Biochemist: The target is a bacterial HTH hxlR-type domain-containing protein: MYRWNGRDYKCPIEVTIDVIGGKWRSLIIWHLNKEVLRFSEIQRIVPGISKKVLSEHLRDLERNGFIERRVYPEVPPRVEYMITEKGRGLGEVLDTMEKWGRDLLETEGEKVDEEI

The starting minibinder is: SEAEQKYMYKLFLENNDLITSDEQAQIFMDLVEKNIKKYQAMSDKEAKEEARKVFRKEIKKREKEEEKKNQ

The predicted pose of the binder on its target:
Amino acid sequence: MYRWNGRDYKCPIEVTIDVIGGKWRSLIIWHLNKEVLRFSEIQRIVPGISKKVLSEHLRDLERNGFIERRVYPEVPPRVEYMITEKGRGLGEVLDTMEKWGRDLLETEGEKVDEEI
Amino acid sequence: SEAEQKYMYKLFLENNDLITSDEQAQIFMDLVEKNIKKYQAMSDKEAKEEARKVFRKEIKKREKEEEKKNQ
Repeated sequence: MYRWNGRDYKCPIEVTIDVIGGKWRSLIIWHLNKEVLRFSEIQRIVPGISKKVLSEHLRDLERNGFIERRVYPEVPPRVEYMITEKGRGLGEVLDTMEKWGRDLLETEGEKVDEEI
Repeated sequence: SEAEQKYMYKLFLENNDLITSDEQAQIFMDLVEKNIKKYQAMSDKEAKEEARKVFRKEIKKREKEEEKKNQ
């Protein structure tokens, strides 16, 4: 048994599930693995998330070393987020999940009309 | 002024752990500007802590207002 981030884990997949979290945290990590983003850009691509909840996820991910917050000294200051080397490993897990999900959808799903 | 902007940036960077967005960064800088004479009269440690307190109160206020809109 291991202890990490104030919680005990028996099976390693449990920590992976906790870190990935729900759909919002998964989408945050997946997109940051692909590009550097500002807070408002992340909020736009994770629909339905409030500013408060997004802040909480970003602070937690940063505290655990999965993402980095960059502050640029200009007027006004600019704040950006990027995935860390540690977080890139999670990005790879999510890429595998996305590939599995795409295959399921292409095999069993029904394509629908695109909307805005 | 240039000197005041440098002081405000110093306080911002000392407290950047609280700031998650461009919007919050602007809020922090606006609050420091309002209180700049007060903070300059304090020790660096006191100014850092007071600026944090003021910012956290403002962010909590705005979060409550956002929650009301979403009800």

Structural biologist: All the structures and binding effects we discuss are computed, not measured.

Biochemist: The first round is Thr20Glu. This binder loop threonine touches target Phe39 and Arg59 and hydrogen-bonds to Ser55 and Tyr81. What happens?

Structural biologist: Predicted binding is about the same, so the start remains our baseline. Glutamate keeps both hydrogen bonds and forms a salt bridge with Arg59, but leaves Phe39. The gain and loss may cancel.

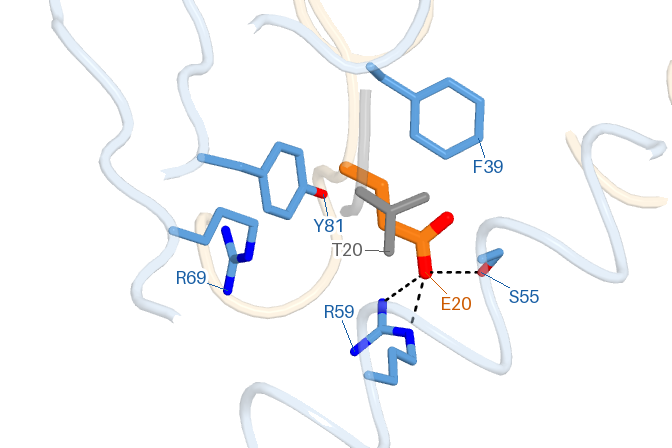
Thr20Glu, with the old side chain gray, the new one orange, and target Phe39, Ser55, Arg59 and Tyr81 blue. Each close-up shows one of several predicted models, with close polar atoms joined by dashes; the discussion ignores those that don't recur across predictions.

Biochemist: What about Asp22Tyr/Gln24His in helix 2? Asp22 pairs with target Arg38 and hydrogen-bonds to Val79's backbone, while Gln24 grazes target Ser55.

Structural biologist: That is expected to be a far weaker binder, with no reliable placement on the target. Losing aspartate's charge pairing is a plausible cause, though the swaps aren't separated.

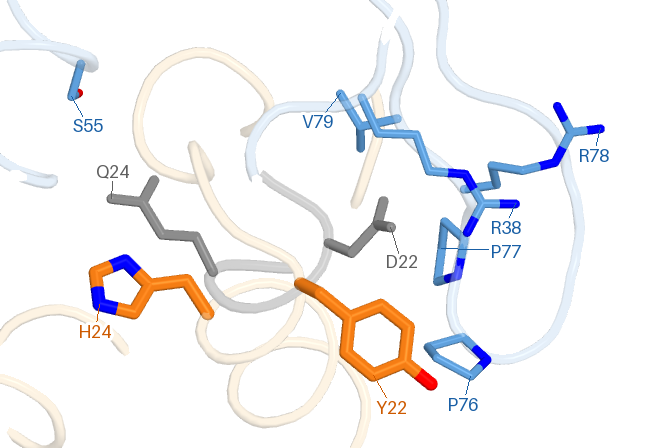
Asp22Tyr/Gln24His near target Arg38, Ser55 and Val79.

Biochemist: And Phe12Leu/Asn16Pro in helix 1? Phe12 rests against target Val71 and Pro77, and Asn16's backbone bonds to target Arg69.

Structural biologist: Predicted binding hardly moves, so the baseline stays. Leucine retains only Val71, and proline preserves the backbone bond. Binder Leu13 gains target Pro73, perhaps offsetting Thr20's lost contacts with target Ser55 and Arg59.

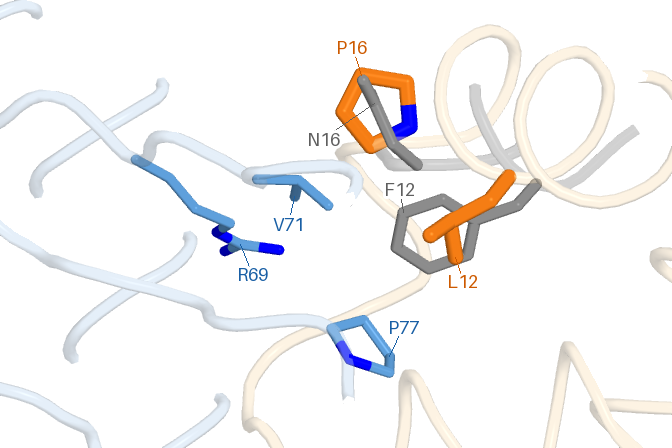
Phe12Leu/Asn16Pro beside target Arg69, Val71 and Pro77.

Biochemist: The binder's loop residue Ser21 sits against target Phe39. How does Ser21Val fare?

Structural biologist: Predicted binding is much weaker, and no convincing bound arrangement emerges. Valine's branched side chain may be too bulky here, or may distort the loop.

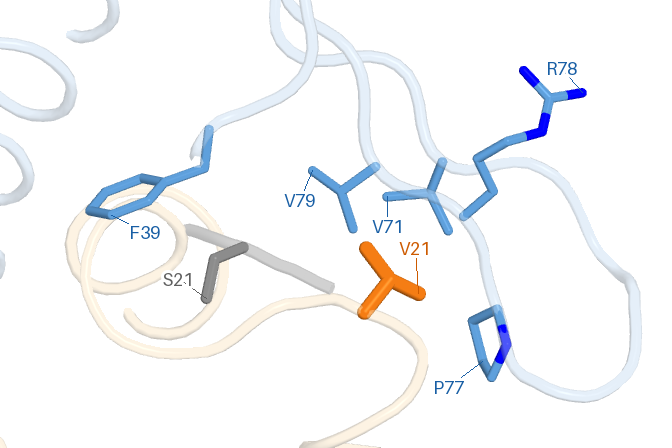
Ser21Val laid onto the earlier design's pose, near target Phe39 and Val79.

Biochemist: Phe12Tyr adds a hydroxyl to the ring touching target Val71 and Pro77. What follows?

Structural biologist: It is expected to be a weaker binder, and its placement is uncertain. Burying a hydroxyl against nonpolar residues probably costs hydrogen bonds to water without replacing them.

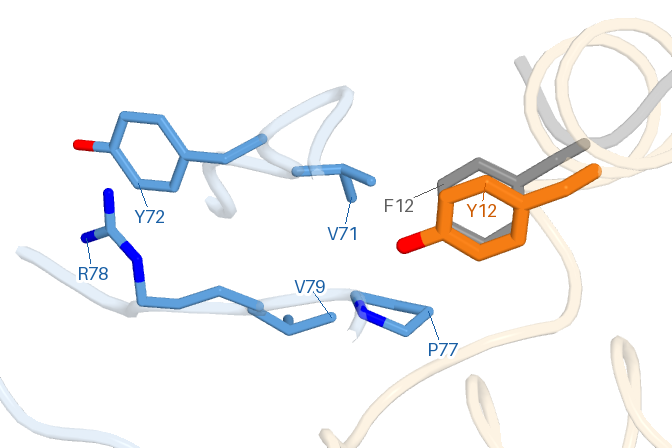
Phe12Tyr with target Val71, Tyr72 and Pro77.

Biochemist: And Phe12Tyr/Met29Val, which changes that same ring plus a helix 2 methionine brushing target Pro77?

Structural biologist: Again predicted binding is weaker than the baseline's, with no dependable pose. Tyrosine alone is already unfavorable, so it may account for this too.

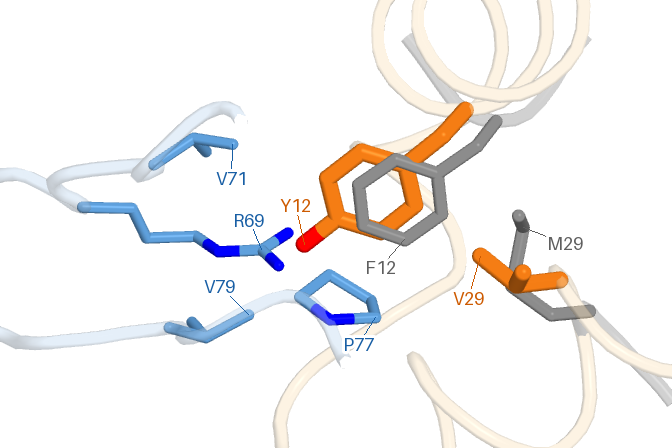
Phe12Tyr/Met29Val near target Val71 and Pro77.

Biochemist: Next comes Asn16Ser/Thr20Glu. Asn16 bonds through its backbone to target Arg69, and Thr20 meets target Phe39, Ser55, Arg59 and Tyr81. What changes?

Structural biologist: Predicted binding is stronger, and this becomes the baseline. Ser16 keeps the backbone bond and touches target Val71, while Glu20 again trades Phe39 for the Arg59 salt bridge. Since Thr20Glu alone is neutral, serine appears to make the difference, at least alongside glutamate. Its small size may let helix 1 settle better.

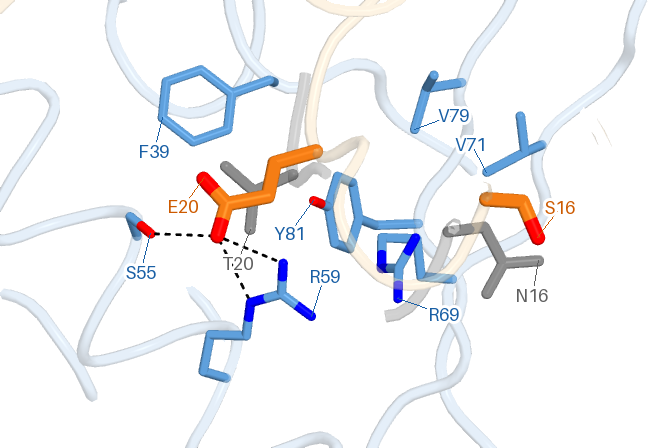
Asn16Ser/Thr20Glu among target Ser55, Arg59, Arg69, Val71 and Tyr81.

Biochemist: From there, what does Ser21Trp/Ala25Leu do? These small residues lie against target Phe39 and Pro77, respectively.

Structural biologist: The variant is expected to be a much weaker binder and cannot be placed confidently. Both swaps add bulk at close contacts, so I suspect crowding from either or both.

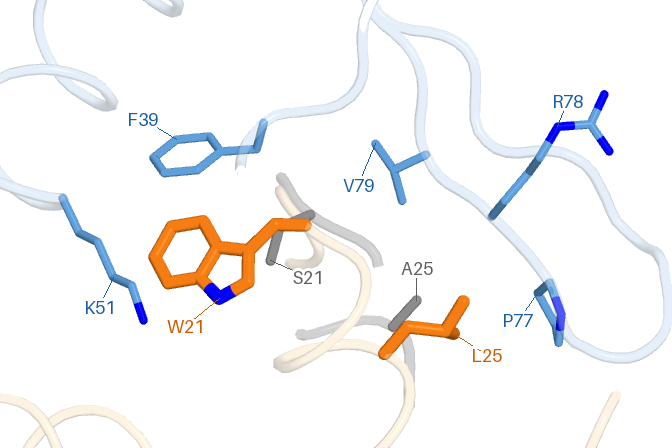
Ser21Trp/Ala25Leu beside target Phe39 and Pro77.

Biochemist: How about Asp22Pro/Gln26Glu? Asp22 holds target Arg38 and Val79, and Gln26, also in helix 2, leans on target Pro77.

Structural biologist: Predicted binding is far weaker, leaving no trustworthy contacts to read. Proline cannot reproduce aspartate's salt bridge or side-chain hydrogen bond, a likely problem, although Glu26 may contribute.

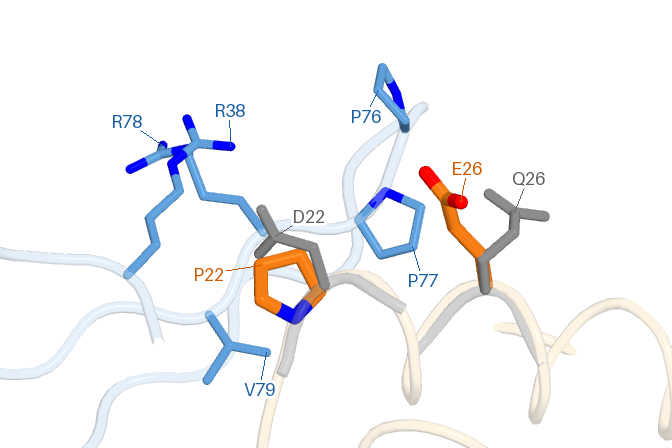
Asp22Pro/Gln26Glu laid onto the earlier design's pose, near target Arg38, Pro77 and Val79.

Biochemist: In helix 1, Tyr9 touches target Pro73, and Leu18's backbone bonds to target Arg59. What comes of Tyr9Met/Leu18His?

Structural biologist: There is little change in predicted binding, and neither swap is kept. Methionine still meets Pro73, while His18 has no lasting target contact. A flexible nonpolar chain can apparently substitute for tyrosine here.

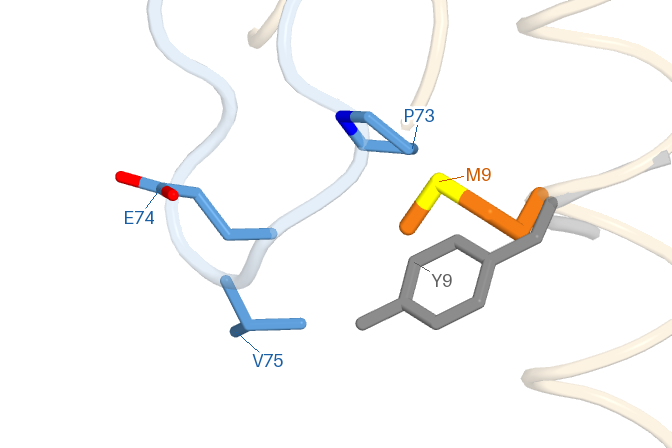
Tyr9Met with target Pro73, Glu74 and Val75.

Biochemist: And Asp17Trp, late in helix 1, where the backbone bonds to target Arg59 and Arg69?

Structural biologist: Predicted binding stays level, so aspartate remains. Only the Arg69 bond persists, and the large ring gains no contact. This position seems to work mainly through its backbone.

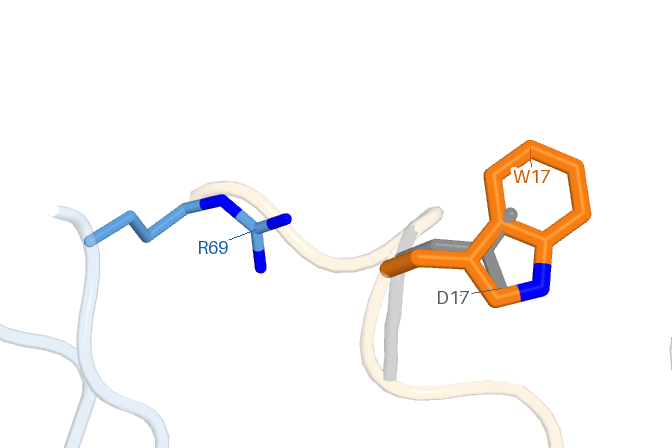
Asp17Trp beside target Arg69.

Biochemist: Leu13Val/Ser21Leu alters a helix 1 contact with target Pro73 and the loop contact with target Phe39. What is the result?

Structural biologist: Much weaker predicted binding, without a credible pose. Shortening Leu13 could matter, but leucine joins valine and tryptophan in suggesting that binder position 21 has little spare room.

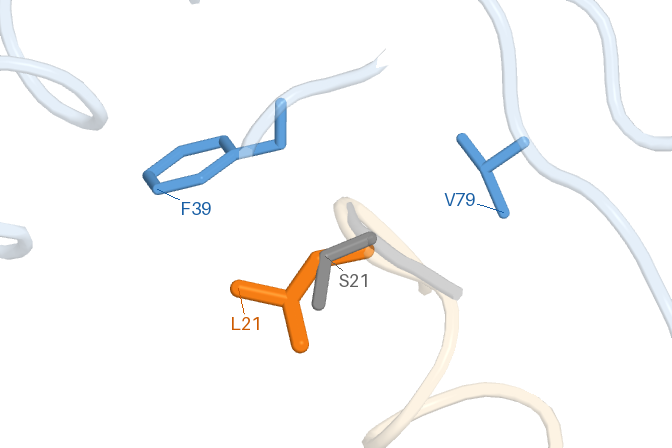
Ser21Leu near target Phe39 and Val79.

Biochemist: What about Glu20Ser? The loop glutamate pairs with target Arg59 and bonds to Ser55 and Tyr81.

Structural biologist: It is expected to bind about equally well, so the baseline stands. Serine gives up the salt bridge, keeps both hydrogen bonds and regains target Phe39. That looks like the first round's trade in reverse.

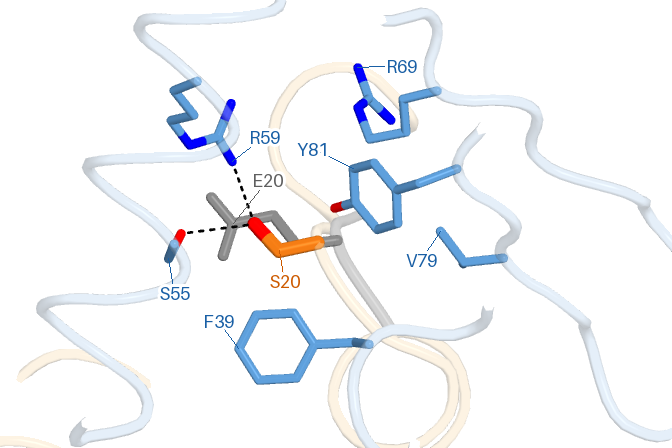
Glu20Ser among target Phe39, Ser55, Arg59 and Tyr81.

Biochemist: Tyr9Phe removes the hydroxyl from the ring resting on target Pro73. Does that matter?

Structural biologist: This is expected to be a far stronger binder, and it becomes the baseline. Phe9 lies against both Pro73 and Glu74 of the target, and binder Phe12 recovers target Pro77. Without a hydroxyl to accommodate, the ring may fit this loop more snugly, though these modest contact changes only partly explain so large a gain.

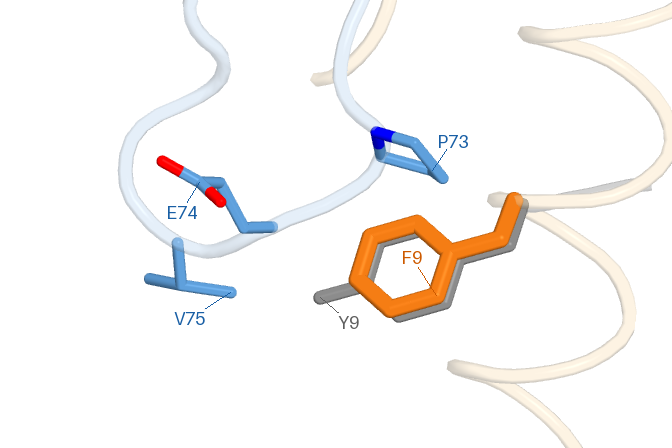
Tyr9Phe with target Pro73, Glu74 and Val75.

Biochemist: Then Phe9Leu, replacing that ring on target Pro73 and Glu74 with a branched chain?

Structural biologist: Predicted binding is far weaker. Leucine reaches only Pro73, and binder Gln26 loses target Pro77. Being nonpolar seems insufficient to match phenylalanine, whose broad, flat face probably covers the loop better.

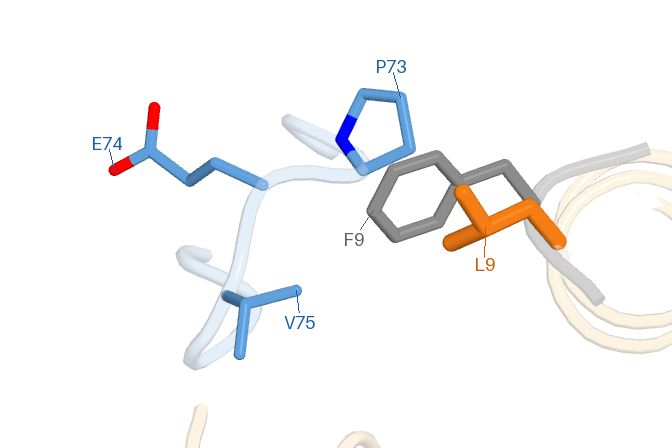
Phe9Leu with target Pro73, Glu74 and Val75.

Biochemist: In the binder's loop, Ile19's backbone bonds to target Arg69, while Glu20 engages target Ser55, Arg59 and Tyr81. How does Ile19Val/Glu20Arg do?

Structural biologist: Weaker binding is predicted. Val19 keeps its bond and adds target Val71. Arg20 retains Tyr81 and pairs with target Glu62, but loses Ser55 and brings positive charge close to Arg59 and Arg69. Repulsion is the likely cost, although valine's effect isn't isolated.

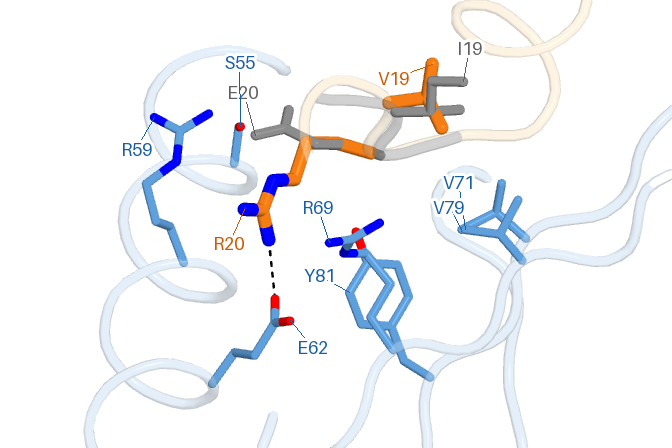
Ile19Val/Glu20Arg among target Arg59, Glu62, Arg69 and Val71.

Biochemist: What of Phe12Leu/Lys45Glu? Phe12 now touches target Val71, Pro73 and Pro77, whereas Lys45 in helix 3 has no consistent target partner.

Structural biologist: The design is expected to be a stronger binder, so both swaps enter the baseline. Leu12 keeps Val71 and Pro73, and Glu45 finds no steady partner either. The contacts don't explain the gain. Leucine's fit or the more negative overall charge might help, but neither swap can take sole credit.

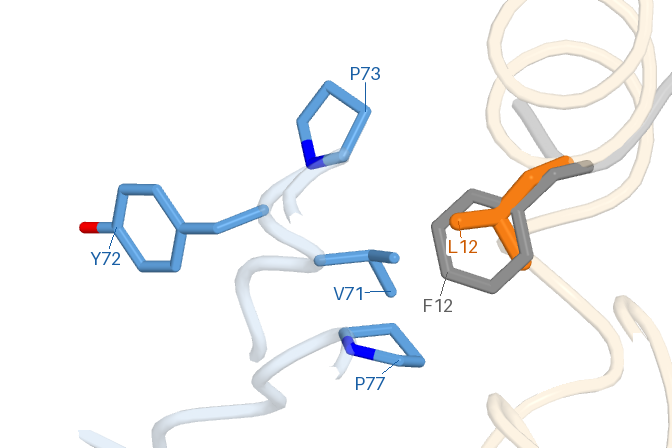
Phe12Leu beside target Val71, Pro73 and Pro77.

Biochemist: Binder Phe9 now spans target Pro73, Glu74 and Val75. What happens with Phe9Val?

Structural biologist: Predicted binding weakens, so phenylalanine stays. Valine touches Pro73 alone, presumably because it is too short to cover the rest.

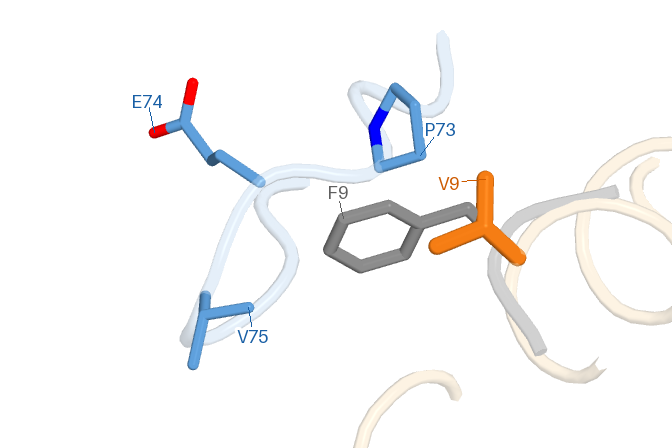
Phe9Val with target Pro73, Glu74 and Val75.

Biochemist: And Ser16Pro/Asp30Glu? Ser16 bonds to target Arg69 and touches Val71, while Asp30 in helix 2 lacks a stable target contact.

Structural biologist: That is expected to be a weaker binder. Pro16 only skims those two residues, and Glu30 gains nothing. The lost backbone bond may matter, but proline preserves it in the earlier Phe12Leu/Asn16Pro round, so the surrounding sequence or Glu30 could play a part.

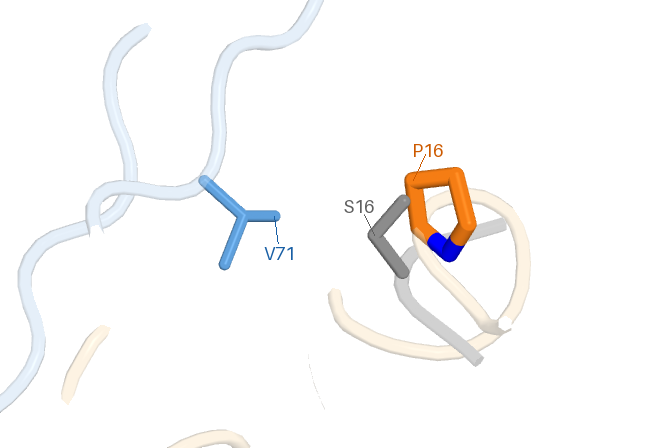
Ser16Pro beside target Val71.

Biochemist: Which design comes out best overall?

Structural biologist: The one carrying Tyr9Phe/Phe12Leu/Asn16Ser/Thr20Glu/Lys45Glu. It is expected to be a far stronger binder than the start, and its interface is modelled with confidence.

Its sequence is: SEAEQKYMFKLLLENSDLIESDEQAQIFMDLVEKNIKKYQAMSDEEAKEEARKVFRKEIKKREKEEEKKNQ

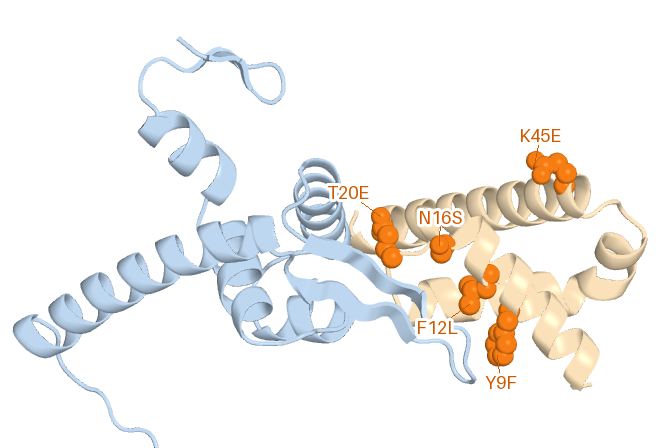
The final complex, with the target pale blue, the binder pale orange and side chains that differ from the start as orange spheres.

Biochemist: So what does this target want from a binder?

Structural biologist: The predictions favor nonpolar packing from helix 1 onto the target's stretch from Val71 to Val75. The clearest preference is phenylalanine at binder position 9, over tyrosine, leucine or valine. Beside it, they favor leucine or phenylalanine over tyrosine at 12, with Leu13 retained and a small serine at 16. The backbones of binder residues 16, 17 and 19 hold target Arg69.

In the binder's loop, position 20 accepts threonine, serine or glutamate, all of which hydrogen-bond to target Ser55, while positive charge beside the target's arginines looks best avoided. Position 21 appears to need a small side chain against target Phe39, since every larger replacement comes with far weaker predicted binding. In helix 2, the predictions favor keeping Asp22 for target Arg38 and Val79, and a compact Ala25 against target Pro77, though both lessons rest on paired swaps.